Client: The target is a TonB C-terminal domain-containing protein from Chryseobacterium: MKKILLILTVSIFTFSFSQQNNTNIKVEVNKNQIEKVYPKGLDRFEKDLAGNLQYTANEYQVLGDFKLNFTVDKNGKISDIKISPEVFDTSFEKEVKRDISRMAKHFASAQKENISVDLSFSRGYNPLDSRINYASSNK

The starting minibinder is: MLTESVRVGGREIEFDVARFLADTSDLEVLKVQAFANEENNQLLIMFYYERDGKRYVLRVDYVDGEIVWRNVREI

Computed backbone of the complex, before any changes:
């Protein structure tokens, strides 16, 4: 009976952690750079970008630090969208490009600008022991 | 035993696939990737493989060095 109860408890705990959680998206970009191409300003850009990426981030369950690069031309058109590092499932980058393209109407620029955005994806798991670090420091 | 090496943040990490898959005898490794969120001490390992003409990804999340989530999905 205790072994069966333990198995059920572990299964419930594992199931709870296996449920899809919203991926937290942190956006960092140079204020002076982005305000040249996004008239509504830095704060609105950060919210718009995180919002447009939310579904894709959840669908692909990405985690980690990425860099998003793109170009805004004199007509406000977006091109050369690249996210790195590359994910082997290339449909991820395809969906990111689609997400960014939906924001195109909000861009305007006096000249061609190359934009670099730092993206940090994380998930809101409850840490079991904060003294253990995954970056091989404990190996 | 099927162990793959992957590089994250200047370190090389060993990933033991047999720990997560019941049968590794017929799989072909396509790619192993690791992604780290340093601020939150989180690591994602993506193990891409092919079996019986189908492609899969095994995803394992680590937080503070502990496995908190894993999943296999056909891609």
């Amino acid at each position: 009976m205790k072994k069966i109860l333990l198995i059920l408890t572990v299964s419930i705990f594992t199931f709870s952690f296996s449920q899809q959680n919203n991926t937290n998206i942190k956006v960092e970009v140079n204020k002076n750079q982005i305000e040249k191409v996004y008239p509504k300003g830095l704060d609105r850009f950060e919210k718009d970008l995180a919002g447009n990426l939310q579904y894709t981030a959840n669908e692909y369950q990405v985690l980690g630090d990425f860099k998003l690069n793109f170009t805004v031309d004199k007509n406000g058109k977006i091109s050369d969208i690249k996210i790195s590092p590359e994910v082997f499932d290339t449909s991820f980058e395809k969906e990111v490009k689609r997400d960014i393209s939906r924001m195109a109407k909000h861009f305007a620029s006096a000249q061609k600008e190359n934009i670099s955005v730092d993206l940090s994806f994380s998930r809101g798991y409850n840490p079991l022991d904060s003294r253990i670090n995954y970056a091989s420091s404990n190996k | 035993m099927l162990t793959e090496s992957v590089r994250v943040g200047g370190r090389e990490i060993e990933f033991d696939v047999a720990r997560f898959l019941a049968d590794t005898s017929d799989l072909e490794v396509l790619k192993v990737q690791a992604f780290a969120n340093e601020e939150n001490n989180q690591l994602l390992i993506m193990f891409y493989y092919e079996r019986d003409g189908k492609r899969y990804v095994l995803r394992v999340d680590y937080v503070d060095g502990e496995i908190v989530w894993r999943n296999v999905r056909e891609i």

Consultant: Every structure and binding effect discussed here comes from computation rather than measurement.

Client: What does the binder replacement E14Q do?

Consultant: It is predicted to be neutral. Neither glutamate nor glutamine at this strand 2 position keeps in contact with the target, so the starting design remains the parent.

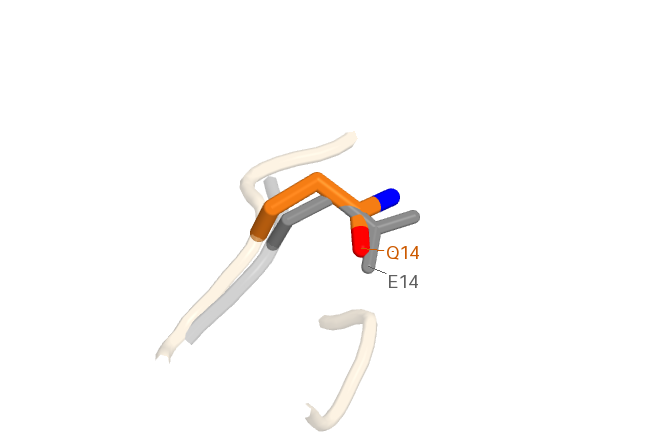
E14Q, with the old side chain gray and the new one orange; target residues, blue in close-ups, are too distant to appear. Only one of the repeated predictions is pictured each time, with dashes for its possible hydrogen bonds; the text follows the consensus of the predictions, so the two can differ.

Client: How about A36H, N41D and Q42I together?

Consultant: They give a large predicted loss, and the variant cannot be placed reliably on the target. In the parent, A36 forms a backbone hydrogen bond with target D65, while N41 has no stable contact. Binder Q42, on strand 4, rests against target L63 and S122 and hydrogen-bonds to the R123 backbone. Isoleucine lacks glutamine's amide, which may matter, but no replacement is isolated.

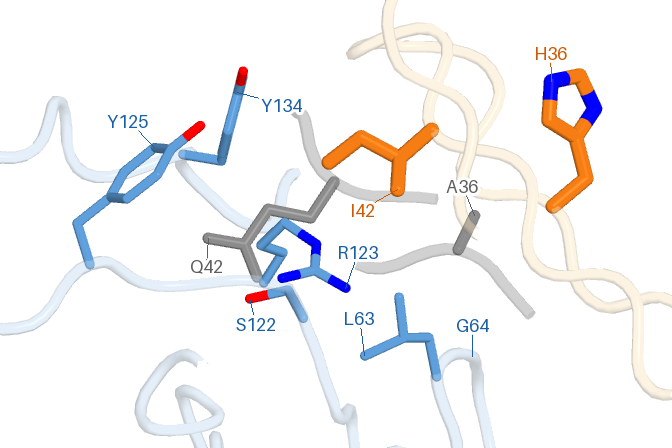
Q42I and A36H near target L63, G64, S122 and R123.

Client: And N40D, R59Y and D61N?

Consultant: This variant is predicted to impair binding severely, leaving no dependable model of the complex. On the parent's strand 5, R59 hydrogen-bonds to the backbone of target Y60, and D61 forms a salt bridge with target R123 and a hydrogen bond with Y125. Binder N40 only grazes target S122. Losing the salt bridge is one plausible cause among these changes.

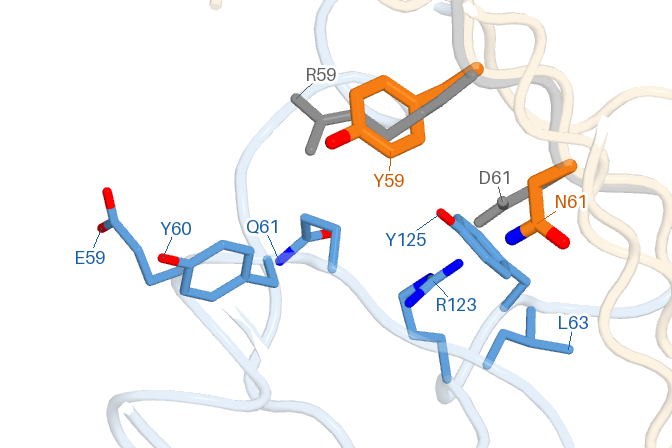
R59Y and D61N, laid onto the parent's pose, with target Y60, R123 and Y125.

Client: What happens with I75Y?

Consultant: No real change in binding is predicted. The binder's terminal isoleucine just brushes target D89, whereas tyrosine lies against it, and a shift brings binder Q42 against target R123. The added contact brings no evident benefit, so I75 stays.

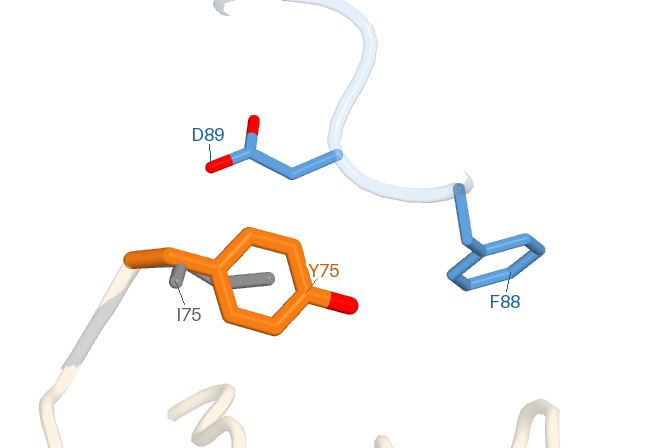
I75Y beside target F88 and D89.

Client: What about L44F?

Consultant: It is predicted to be strongly deleterious. Binder L44, on strand 4, nestles against target V62 and L63, and with phenylalanine no convincing arrangement emerges. Both side chains are hydrophobic, so the ring's size or shape probably suits this patch poorly.

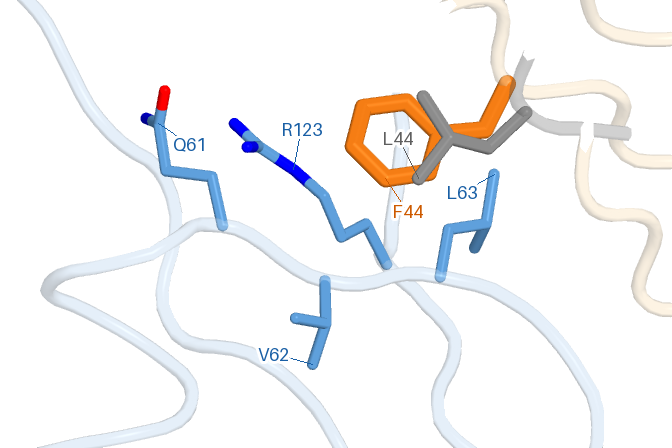
L44F with target Q61, V62, L63 and R123.

Client: How do E12K, N37L and L44V fare?

Consultant: They are predicted to diminish binding sharply, with the binder's placement uncertain. In the parent, E12 has no lasting contact, but N37 hydrogen-bonds to target S120 and the F121 backbone. A leucine side chain cannot do that, and valine at 44 may fall short of target V62 and L63. Either could contribute.

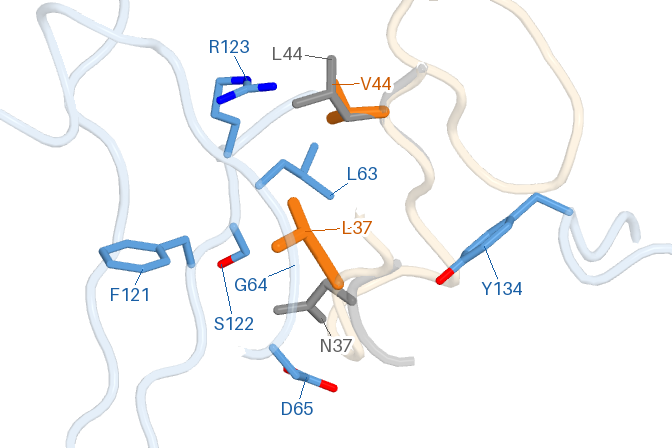
N37L and L44V, laid onto the parent's pose, near target L63, G64 and F121.

Client: And I13Q, L44Y and D64W?

Consultant: The result is a large predicted loss, without a trustworthy pose. Of these binder residues, only L44 steadily touches the target in the parent. Given L44F, an aromatic ring crowding target V62 and L63 is the likeliest explanation, though the other replacements may play a part.

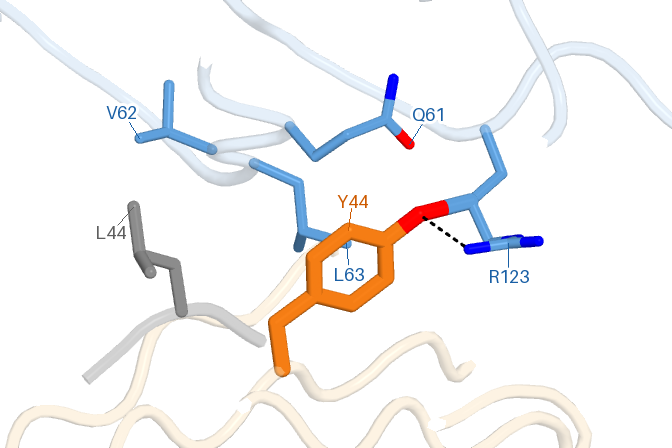
L44Y with target Q61, V62, L63 and R123.

Client: What does F35Y do?

Consultant: It is predicted to impair binding greatly. Binder F35, on strand 3, sits against a nonpolar patch formed by target F66, P85 and V87. Tyrosine adds only a hydroxyl, yet the variant has no reliable placement. The patch may offer that group neither room nor a hydrogen-bonding partner.

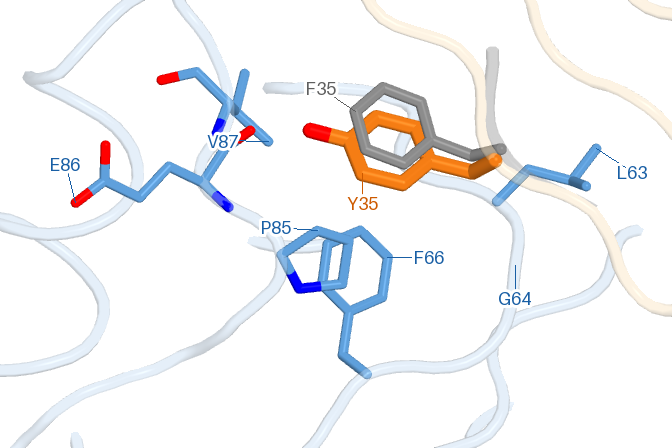
F35Y, laid onto the parent's pose, with target F66, P85 and V87.

Client: And Q33F, on the same strand?

Consultant: That brings a large predicted loss. Binder Q33 lies along target V87 and F88 while hydrogen-bonding to the backbones of E86 and F88. A phenyl ring cannot supply those bonds, which may explain why no credible complex forms. Even a hydrophobic stretch of target has polar backbone groups to satisfy.

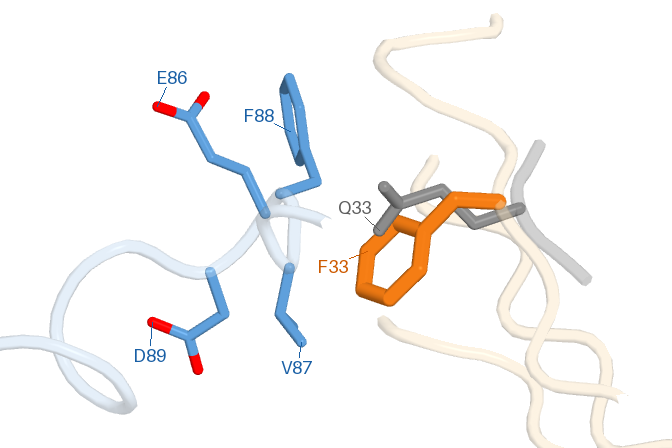
Q33F, laid onto the parent's pose, with target E86, V87, F88 and D89.

Client: How does A18S fare?

Consultant: It is predicted to boost binding, and this variant becomes the parent. Neither residue at this loop position holds a target contact, but the pose shifts. Binder F35 and N37 now touch target L63, and binder Q42 leans on target R123. Meanwhile F35 leaves target V87, and the hydrogen bonds from binder A36 to target D65 and binder N37 to target S120 disappear. These trades do not clearly explain the gain.

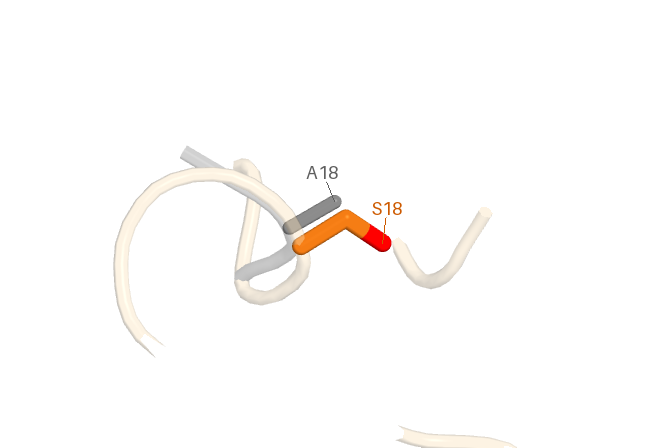
A18S, with no target residue near enough to draw.

Client: What about M1S, A36H and N40K?

Consultant: Together they are predicted to improve binding, and all join A18S in the new parent. Binder position 1 stays out of steady contact. Where A36 only skimmed the target, H36 restores the backbone hydrogen bond with target D65, and K40 lies more fully against target S122 than N40 did.

As the pose shifts, binder F35 and N37 exchange target L63 for V87 and G64, respectively. The backbone of binder E38 bonds to target D65, while binder R59 loses a bond to the backbone of target E59. No single replacement can take the credit, especially as the bond at 36 does not use the histidine ring.

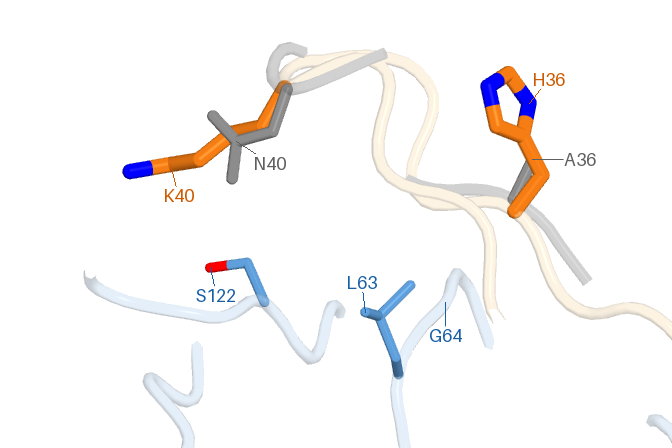
A36H and N40K with target L63, G64 and S122.

Client: And H36R, E38I and R73I?

Consultant: They are predicted to be highly deleterious, and the pose becomes unreliable. The parent's H36 and E38 both bond to target D65 through their backbones, while R73, on strand 6, forms a salt bridge with target E59 and bonds to its backbone. E38I removes a negative charge near D65, but any relief may be outweighed by losing R73 or disturbing those backbone bonds.

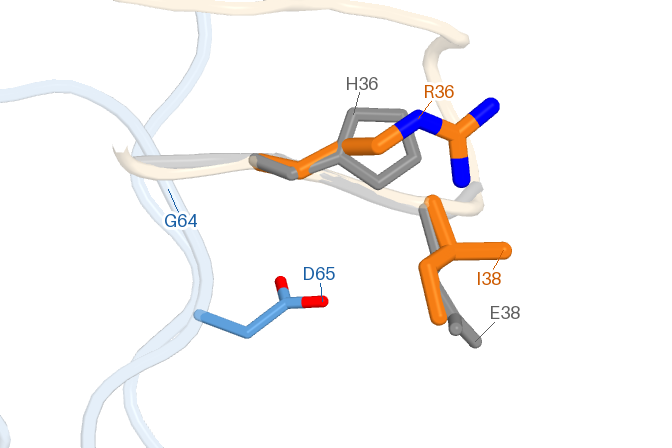
H36R and E38I, laid onto the parent's pose, near target G64 and D65.

Client: What happens with H36M, K40E and Y48F?

Consultant: They are predicted to diminish binding, so the parent stays. M36 keeps the backbone bond with target D65, and E40 still touches target S122. On strand 4, F48 retains target F88 but loses tyrosine's contact with D89. The pose also shifts, parting binder L44 from target V62 and loosening binder Q42 and D61 around target R123, which now has the like-charged binder R59 nearby. The missing hydroxyl or the charge reversal could contribute, but neither is isolated.

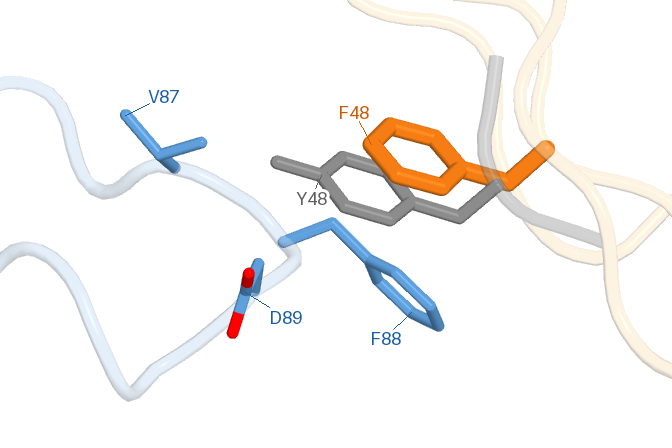
Y48F with target V87, F88 and D89.

Client: How about Q42R, L44V and R73E?

Consultant: A large loss is predicted, with no dependable placement. Judging from the parent, R42 would put a positive charge beside target R123, and E73 would turn the salt bridge with target E59 into repulsion. L44V also shortens the side chain that meets target V62 and L63, though it never appears alone, so its share is unknown.

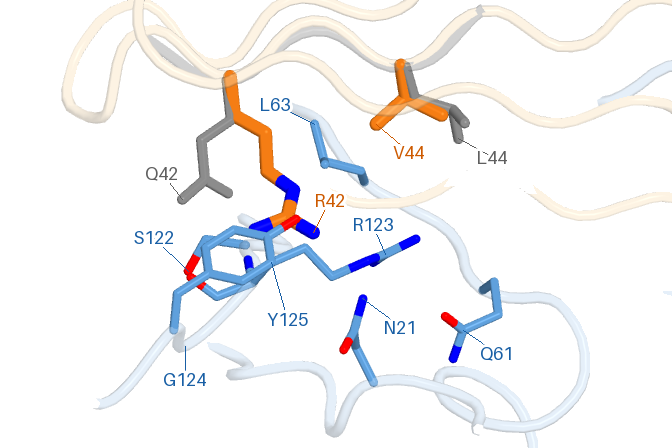
Q42R and L44V, laid onto the parent's pose, with target L63, S122 and R123.

Client: What does W69F do?

Consultant: It is predicted to be neutral, and the parent keeps W69. That strand 6 tryptophan contacts target N21 and Q61, whereas phenylalanine, in a shifted pose, merely brushes target Y125. The larger ring's contacts therefore seem dispensable.

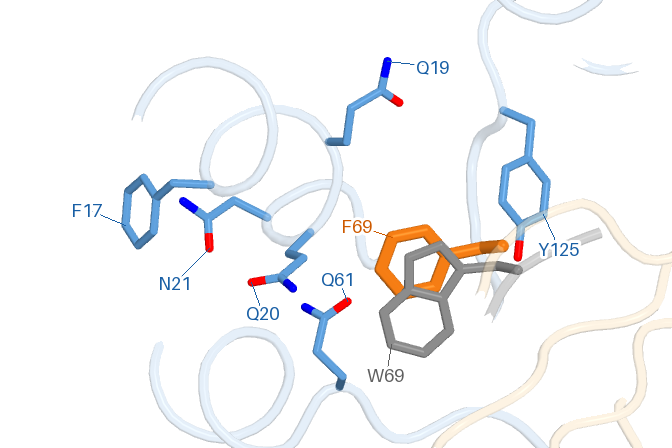
W69F with target F17, N21, Q61 and Y125.

Client: And A22P?

Consultant: Predicted binding is essentially unchanged. Neither alanine nor proline in this binder loop engages the target steadily, and the replacement is not carried forward.

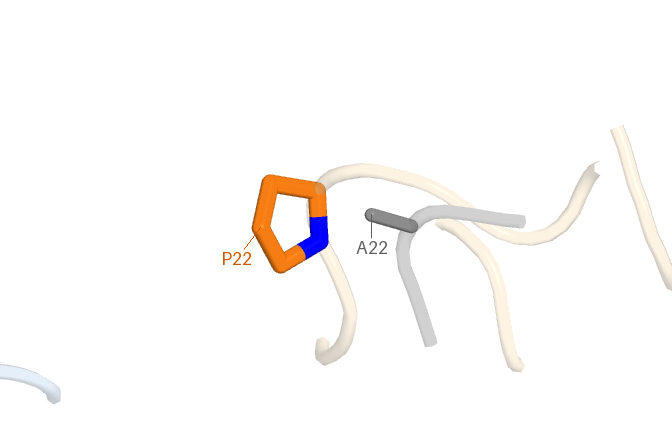
A22P, with no target residue near enough to draw.

Client: Which design is best overall?

Consultant: The one carrying M1S, A18S, A36H and N40K, with a large predicted gain over the start and a confidently modelled interface: SLTESVRVGGREIEFDVSRFLADTSDLEVLKVQAFHNEEKNQLLIMFYYERDGKRYVLRVDYVDGEIVWRNVREI

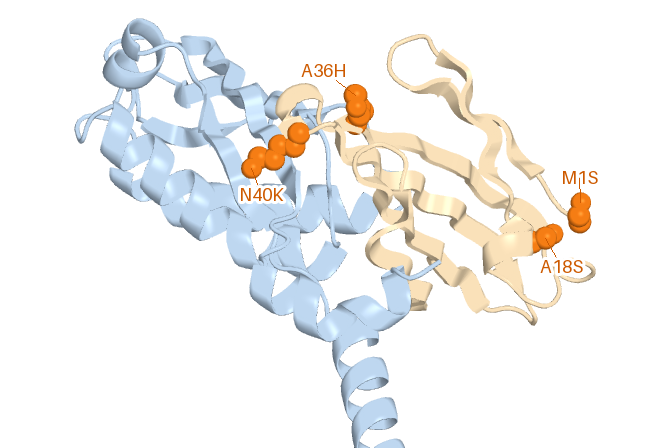
The final complex, with the target pale blue, the binder pale orange and the side chains changed by M1S, A18S, A36H and N40K as orange spheres.

Client: So what does this target want from a binder?

Consultant: The predictions most clearly favor glutamine at 33 for the backbones of target E86 and F88, phenylalanine at 35 for target F66, P85 and V87, and leucine at 44 for target V62 and L63. They also favor serine at 18, for unclear reasons.

Less directly, combined replacements support backbone pairing between binder 36 and target D65, amides at 37 and 42 for the backbones of target F121 and R123, lysine at 40 by target S122, and tyrosine at 48 against target F88 and D89. They likewise support opposite charges, with binder D61 facing target R123 and binder R73 facing target E59.

The predictions argue against aromatic rings at 33 or 44, a ring hydroxyl at 35 and, more tentatively, like charges beside target R123 or E59.